# Fitting a helical minibinder to a putative pre-16S rRNA nuclease

The starting design is a 77-residue minibinder that lays two helices against a putative pre-16S rRNA nuclease from the Parcubacteria group. All structures and binding outcomes here are computed, and none comes from an experiment.

Target sequence: MEDSSIKTYLGIDWGGKRIGLAIGDSSTKIASPYKTVGDINDVLSEIEYEEIDVVVIGKPLKMADVYSDLDKDYIAFVRELEERVDVPIKKIDERLSSKHADSLPGDKKTKANRDEIAAMLILQDFFDGAETDEPLF

Starting binder: MRRRRRRRRRIHLFIRRILMRIKKRLQKILKKILNKLVKKYKLSPETIREIKLFQRYLIQTIIYRLWRILYRIFRNQ

Predicted structure:
Amino acid sequence: MEDSSIKTYLGIDWGGKRIGLAIGDSSTKIASPYKTVGDINDVLSEIEYEEIDVVVIGKPLKMADVYSDLDKDYIAFVRELEERVDVPIKKIDERLSSKHADSLPGDKKTKANRDEIAAMLILQDFFDGAETDEPLF
Amino acid sequence: MRRRRRRRRRIHLFIRRILMRIKKRLQKILKKILNKLVKKYKLSPETIREIKLFQRYLIQTIIYRLWRILYRIFRNQ
């Protein structure tokens, strides 16, 4: 059975004070950079404005450092997001995407472009993983 | 405001459709090349994994650069 509905996806790269966003859809499974925002309220506004059906958020690199304050802030952000949105939230390991984003050019030499590229790579990795229905890993 | 959102979404979807076709063709070509290399040189699993990671990186880089070019072209429409 083919589902003819197209779902819209928001990719999120949380960086503390800066949050990178990317958008993609289920019919193309191509992610594109979207914008950088400053807090969770902006993220919630974009989810509503763009009629997002699914949120994909990157998990920071697995730690050797179990007591990082950034981990606590990330956990709090995700908890608040889960409490305030009604759409599914998927989490994906972003170990490789962060380094890849550093190597890609932005439209401007700004941190905002890097965050959007990282979000795009997170969402693209999600789409690329979903193309295989086999549990390979 | 709603009209501007719809036009932007239409442009983005159009570009993504172009890129989807390009990506699928690139993936097919690179997979064929890897398969031939594996047969001819009997590559180790480690080498195969490294080549696959490089291929993913290359495709993502190409698609992102094309997205920037196409978006620049069409946003001025």

The binder's first helix offers positive side chains to target acids: R5, R8 and R9 around target E50 and E51, R16 at target D25, and K23 at target D128. Its second helix sets Y64 among target P33, L104, I117 and M120. Each step makes replacements in the best design so far, called the reference.

## The acidic patches and the second helix

What does R5M, written from here on as R5->M, do in the combination R5->M/Y64->H/R68->Y? The variant ranks lower. M5 gives up target Y49 and E51. The smaller H64 keeps target I117 and M120 but loses P33, L104 and the hydrogen bond to the P105 backbone. Y68 trades polar bonds to target P105 and D107 for packing against P33 and A112. Any of these losses could matter.

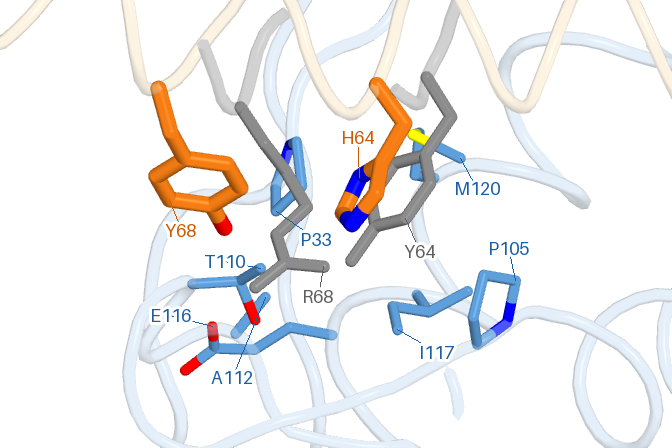
Y64->H/R68->Y near target P33, P105 and I117, with old side chains gray, new ones orange and target residues blue. Here and below, any dashes link polar atoms that lie close in one sampled model; a bond that most other predictions lack is treated as absent in the text.

How does R9->L/R72->Q fare? It scores below the reference. L9 reaches target I23 but cannot form arginine's salt bridges to E50 and E51, and Q72 lets go of target D107. The new hydrophobic contact apparently does not repay the lost charge pairing.

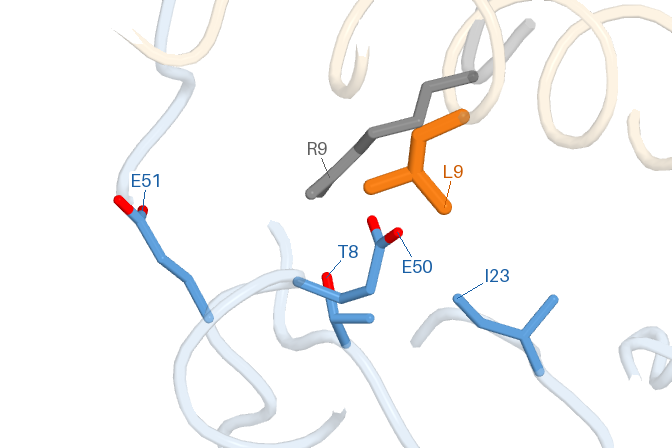
R9->L near target I23, E50 and E51.

What about R8->Q/R56->L? The predicted effect is strongly negative. R8 pairs with target E50 and R56 with target D125 in the reference, and neutral side chains cannot form those salt bridges. The variant has no reliable placement, so its own contacts are unknown.

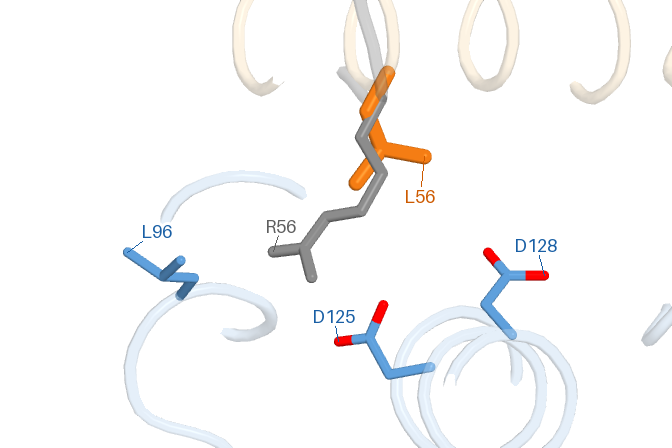
R56->L overlaid on the reference pose, near target L96, D125 and D128.

What happens with Y57->L/T61->G? This ranks higher and becomes the reference. L57 loses tyrosine's hydrogen bond to target S103 but stays against H100, now bonding to it through the binder backbone. G61 only grazes target H100 and L104, which threonine engaged, while binder I63 gains contact with target I30. Smaller side chains may let the helix settle differently.

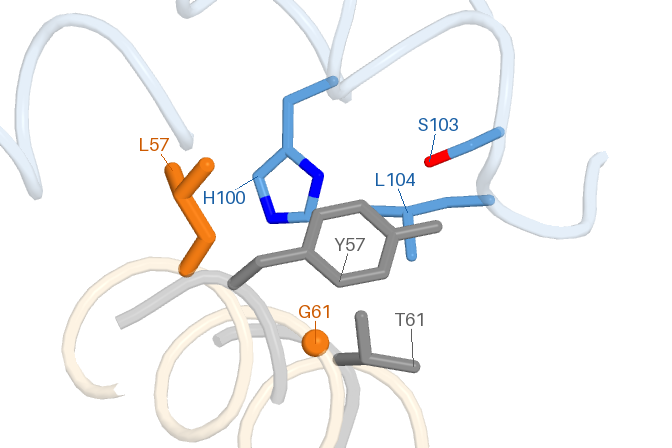
Y57->L/T61->G beside target H100, S103 and L104.

## The target's T28 loop and hydrophobic patch

Does R17->K/Q27->D change anything? It is computed to be unfavorable. Position 17 skims target T28 either way, and D27 loses a faint contact with target E131, perhaps through repulsion between acids. Binder I63 and R68 also leave target I30 and P105, respectively, which the local changes do not readily explain.

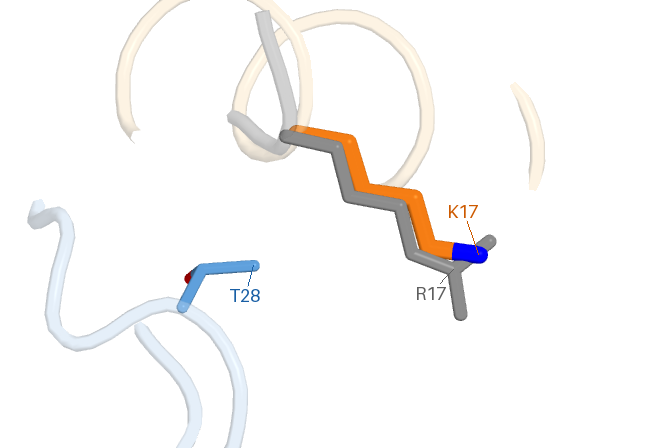
R17->K beside target T28.

Where does L19->F/R56->N/Q60->K land? Far below the reference. The binder shifts, and none of the new side chains holds a lasting contact. L19 had rested on target I30 and R56 on target D128, while Q60 had hydrogen-bonded to target D125 and D128. Placing a lysine near acids evidently does not guarantee a salt bridge.

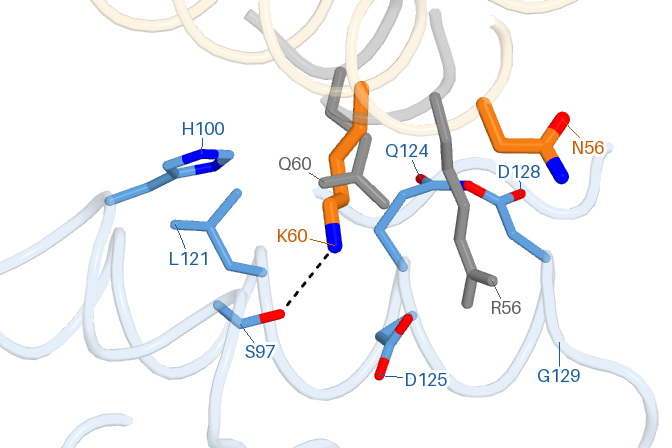
R56->N/Q60->K near target L121, Q124, D125 and D128.

And L19->D/Y64->I? This is predicted to weaken binding greatly, and the binder's position becomes uncertain. Aspartate would bring charge against hydrophobic target I30. Isoleucine lacks both the reach of Y64 across the hydrophobic patch and a hydroxyl for the target P105 backbone.

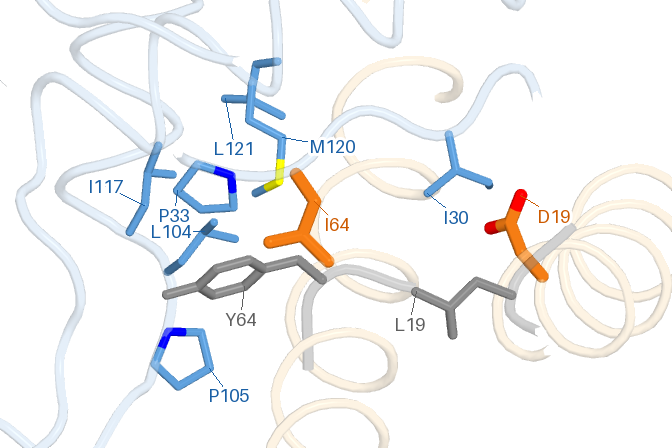
L19->D/Y64->I near target I30, P33, I117 and M120.

What follows from K23->V/L57->W/Y64->F? The variant ranks far lower, with no dependable pose. V23 cannot keep lysine's salt bridges to target D128 and E131, W57 adds bulk beside target H100, and F64 retains the ring without its hydroxyl. Their separate costs cannot be told apart.

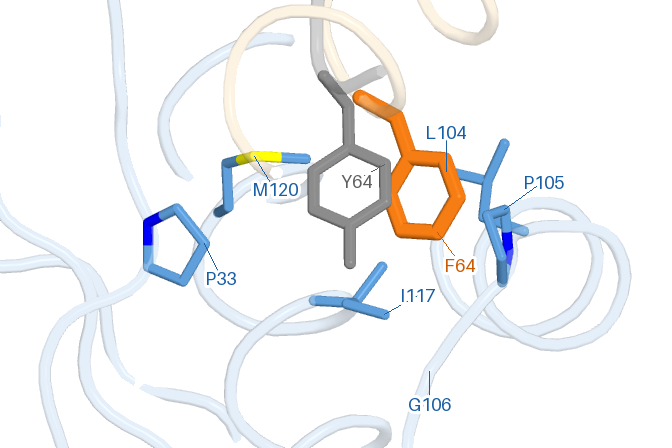
Y64->F overlaid on the reference pose, near target P33, P105 and M120.

How about L13->S/L19->F/R68->N? It is computed to be strongly unfavorable. S13 loses a marginal contact with the target's T28 loop, F19 still meets target I30, and N68 exchanges target P105 for N113 and I117. Elsewhere, new contacts appear, but binder R9 loses target E51 and binder Q60 loses its bond to target D125. This mixed picture does not clearly explain so large a drop.

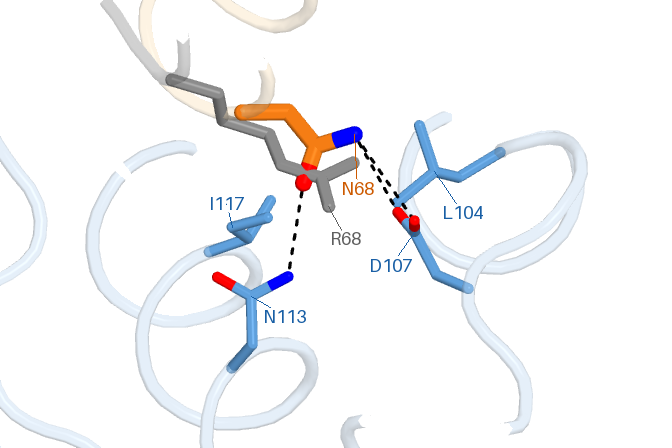
R68->N near target N113 and I117, with the old binder overlaid on the new pose.

What does R5->V/Y64->K do? It scores far below the reference and cannot be placed reliably. Valine lacks the reach and polar tip that R5 offers target Y49. Lysine would put a charge where the Y64 ring covers target P33, I117 and M120, probably a poor exchange.

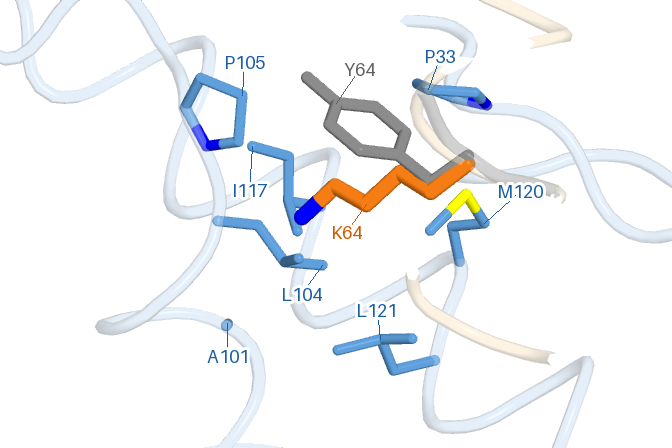
Y64->K overlaid on the reference pose, near target P33, I117 and M120.

Is R5->N/K23->A/Y64->R any different? The predicted effect is again strongly negative, with no trustworthy pose. Arginine has a flat end but still brings charge to the hydrophobic patch. The shorter N5 and A23 probably also forfeit contacts with target Y49 and with D128 and E131, respectively.

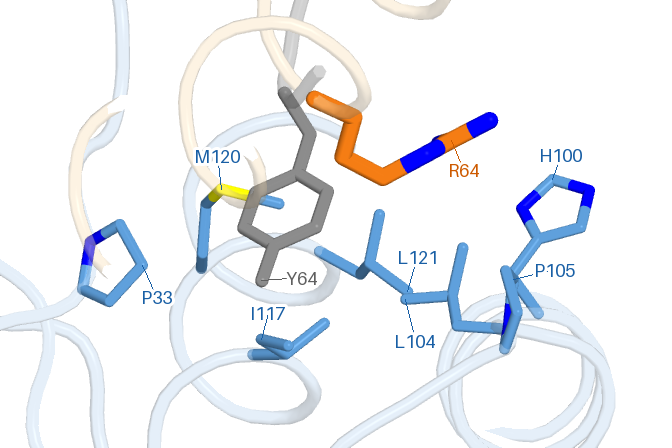
Y64->R near target P33, L104, I117 and M120.

How does R16->H/K23->A/L57->F compare? It ranks far lower, and no clear binding arrangement emerges. In the reference, R16 and K23 both lie along target I30 while their charged tips reach target acids, including D25 and D128. Histidine and alanine seem ill suited to that double role, though added bulk at binder position 57 may contribute.

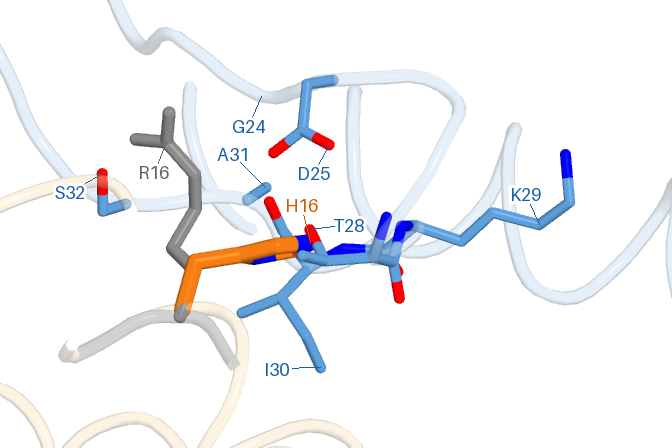
R16->H overlaid on the reference pose, near target D25, T28 and I30.

What comes of R9->Q/L13->D? It is predicted to weaken binding sharply. Q9 merely brushes target E50, where arginine paired with E50 and E51, and D13 sits close to the similarly charged target D25. Lost attraction and added repulsion plausibly act together.

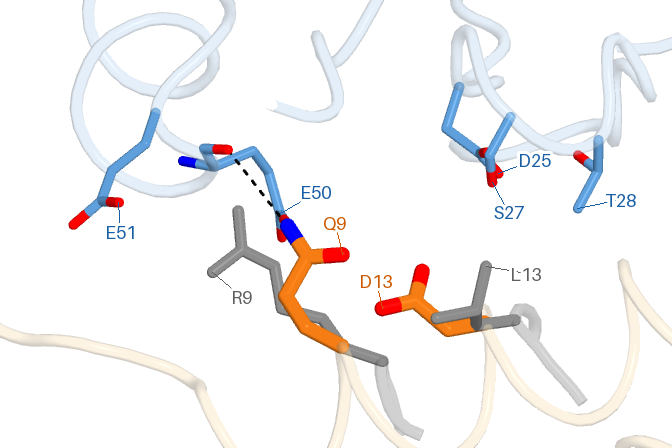
R9->Q/L13->D near target D25, E50 and E51.

## The target's C-terminal helix and tail

What is the effect of R17->K/R56->W/W67->Y? It is computed to be favorable, and all three replacements enter the reference. R56 had only leaned on target D128, whereas W56 hydrogen-bonds to it and spreads over L96, L121, Q124, D125 and F137. Binder L53 also meets target F137. K17 settles against target T28, and Y67 keeps target S32 and P33. Tryptophan's broad ring and polar NH make it the likeliest contributor, but this step does not isolate it.

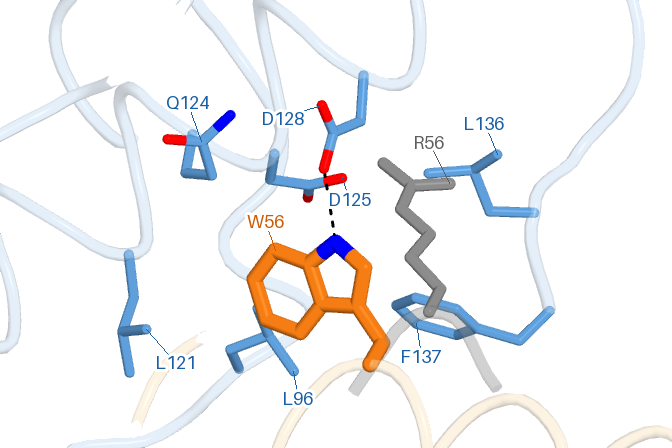
R56->W among target L96, L121, D128 and F137.

Where does R8->E/R9->Y/Q60->Y rank? Far lower, without a credible pose. The salt bridges from R8 and R9 to target E50 and E51 can no longer form, and E8 would face an acid. Y60 may also crowd target L121, where glutamine fits.

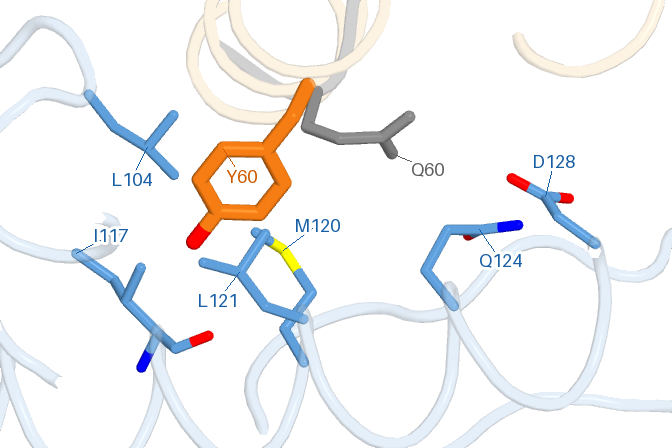
Q60->Y overlaid on the reference pose, near target M120, L121 and Q124.

## Around target Y34 and E50

What happens with H12->R/R21->P? It scores above the reference and is carried forward. H12 had no lasting contact, but the longer R12 lies against target Y34 and forms a salt bridge with E50. Binder R8 gives up that acid, R5 loses target E51, and L19 leaves target I30. Position 21 stays clear of the target, and proline usually disrupts helices, so R12 is the more plausible cause, though untested alone.

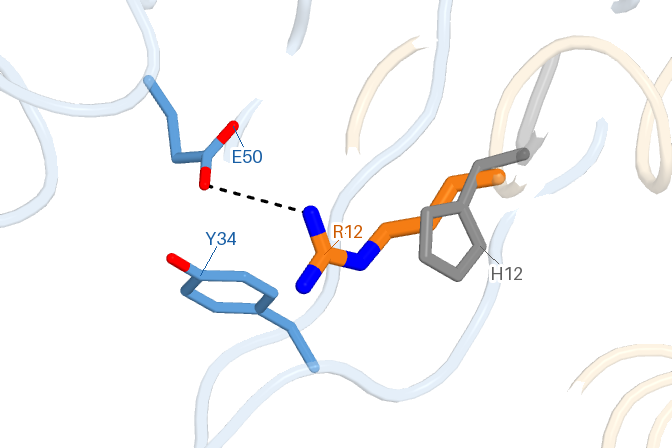
H12->R beside target Y34 and E50.

How does R9->P/K52->M turn out? The predicted effect is strongly negative, and the pose is unresolved. Proline removes the charge that pairs with target E50 and E51 and may distort the helix. K52 only skims target L136 and F137, making its replacement the less obvious cause.

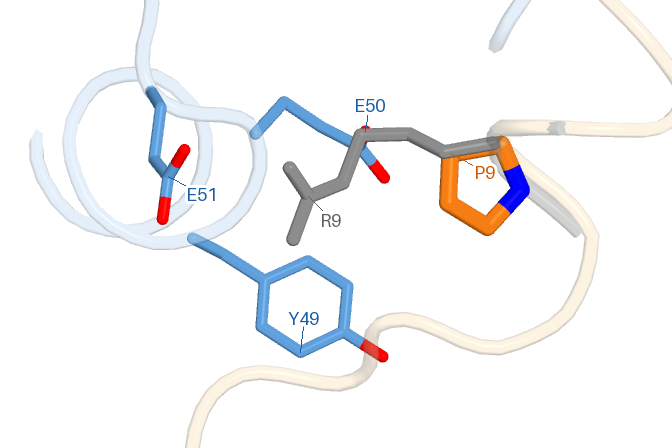
R9->P overlaid on the reference pose, near target Y49, E50 and E51.

And R9->Y/R12->Y/M20->P? It ranks far lower, with no convincing placement. Tyrosines cannot reproduce the arginines' salt bridges around target E50. P20 removes the methionine resting on target T28 and, next to binder P21, may break the helix.

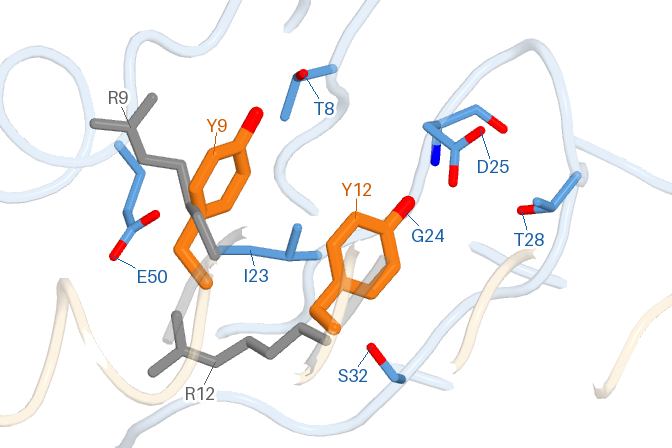
R9->Y/R12->Y overlaid on the reference pose, near target I23, D25 and E50.

## The whole interface

The best design carries H12->R/R17->K/R21->P/R56->W/Y57->L/T61->G/W67->Y. It ranks far higher than the start, and its interface is predicted with confidence.

Final binder: MRRRRRRRRRIRLFIRKILMPIKKRLQKILKKILNKLVKKYKLSPETIREIKLFQWLLIQGIIYRLYRILYRIFRNQ

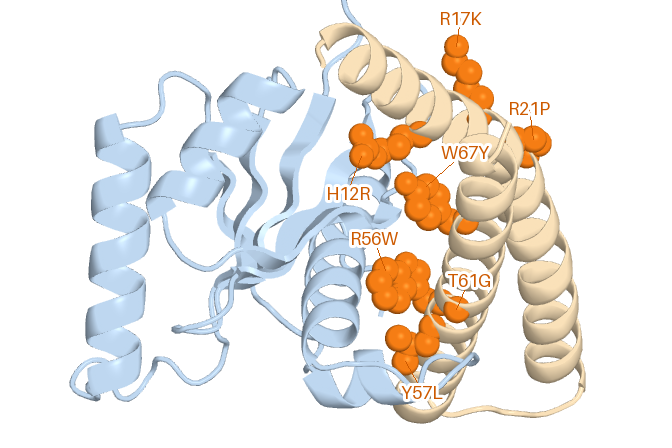
The final complex, with the target pale blue, the binder pale orange and side chains that differ from the start as orange spheres.

So what does this target want? Since every step combines replacements, preferences at single positions remain inferences. On the first helix, the predictions favor long, positive side chains that both pack and form polar bonds: R5 at target Y49, R9 and R12 around target E50, R16 at target D25, and K23 at target D128. Binder M20 adds packing on target T28.

On the second helix, they favor tryptophan at 56 against target L96, L121 and F137, tyrosine at 64 over target P33, I117 and M120, and an aromatic ring at 67 beside target S32 and P33. The smaller L57, Q60 and G61 fit between them.

The predictions argue against stripping positive charge from the contacts of the first helix, setting acids opposite target acids, and putting proline at contacting positions 9 or 20. They also favor keeping binder Q60 and Y64, since every variant that replaces either ranks lower.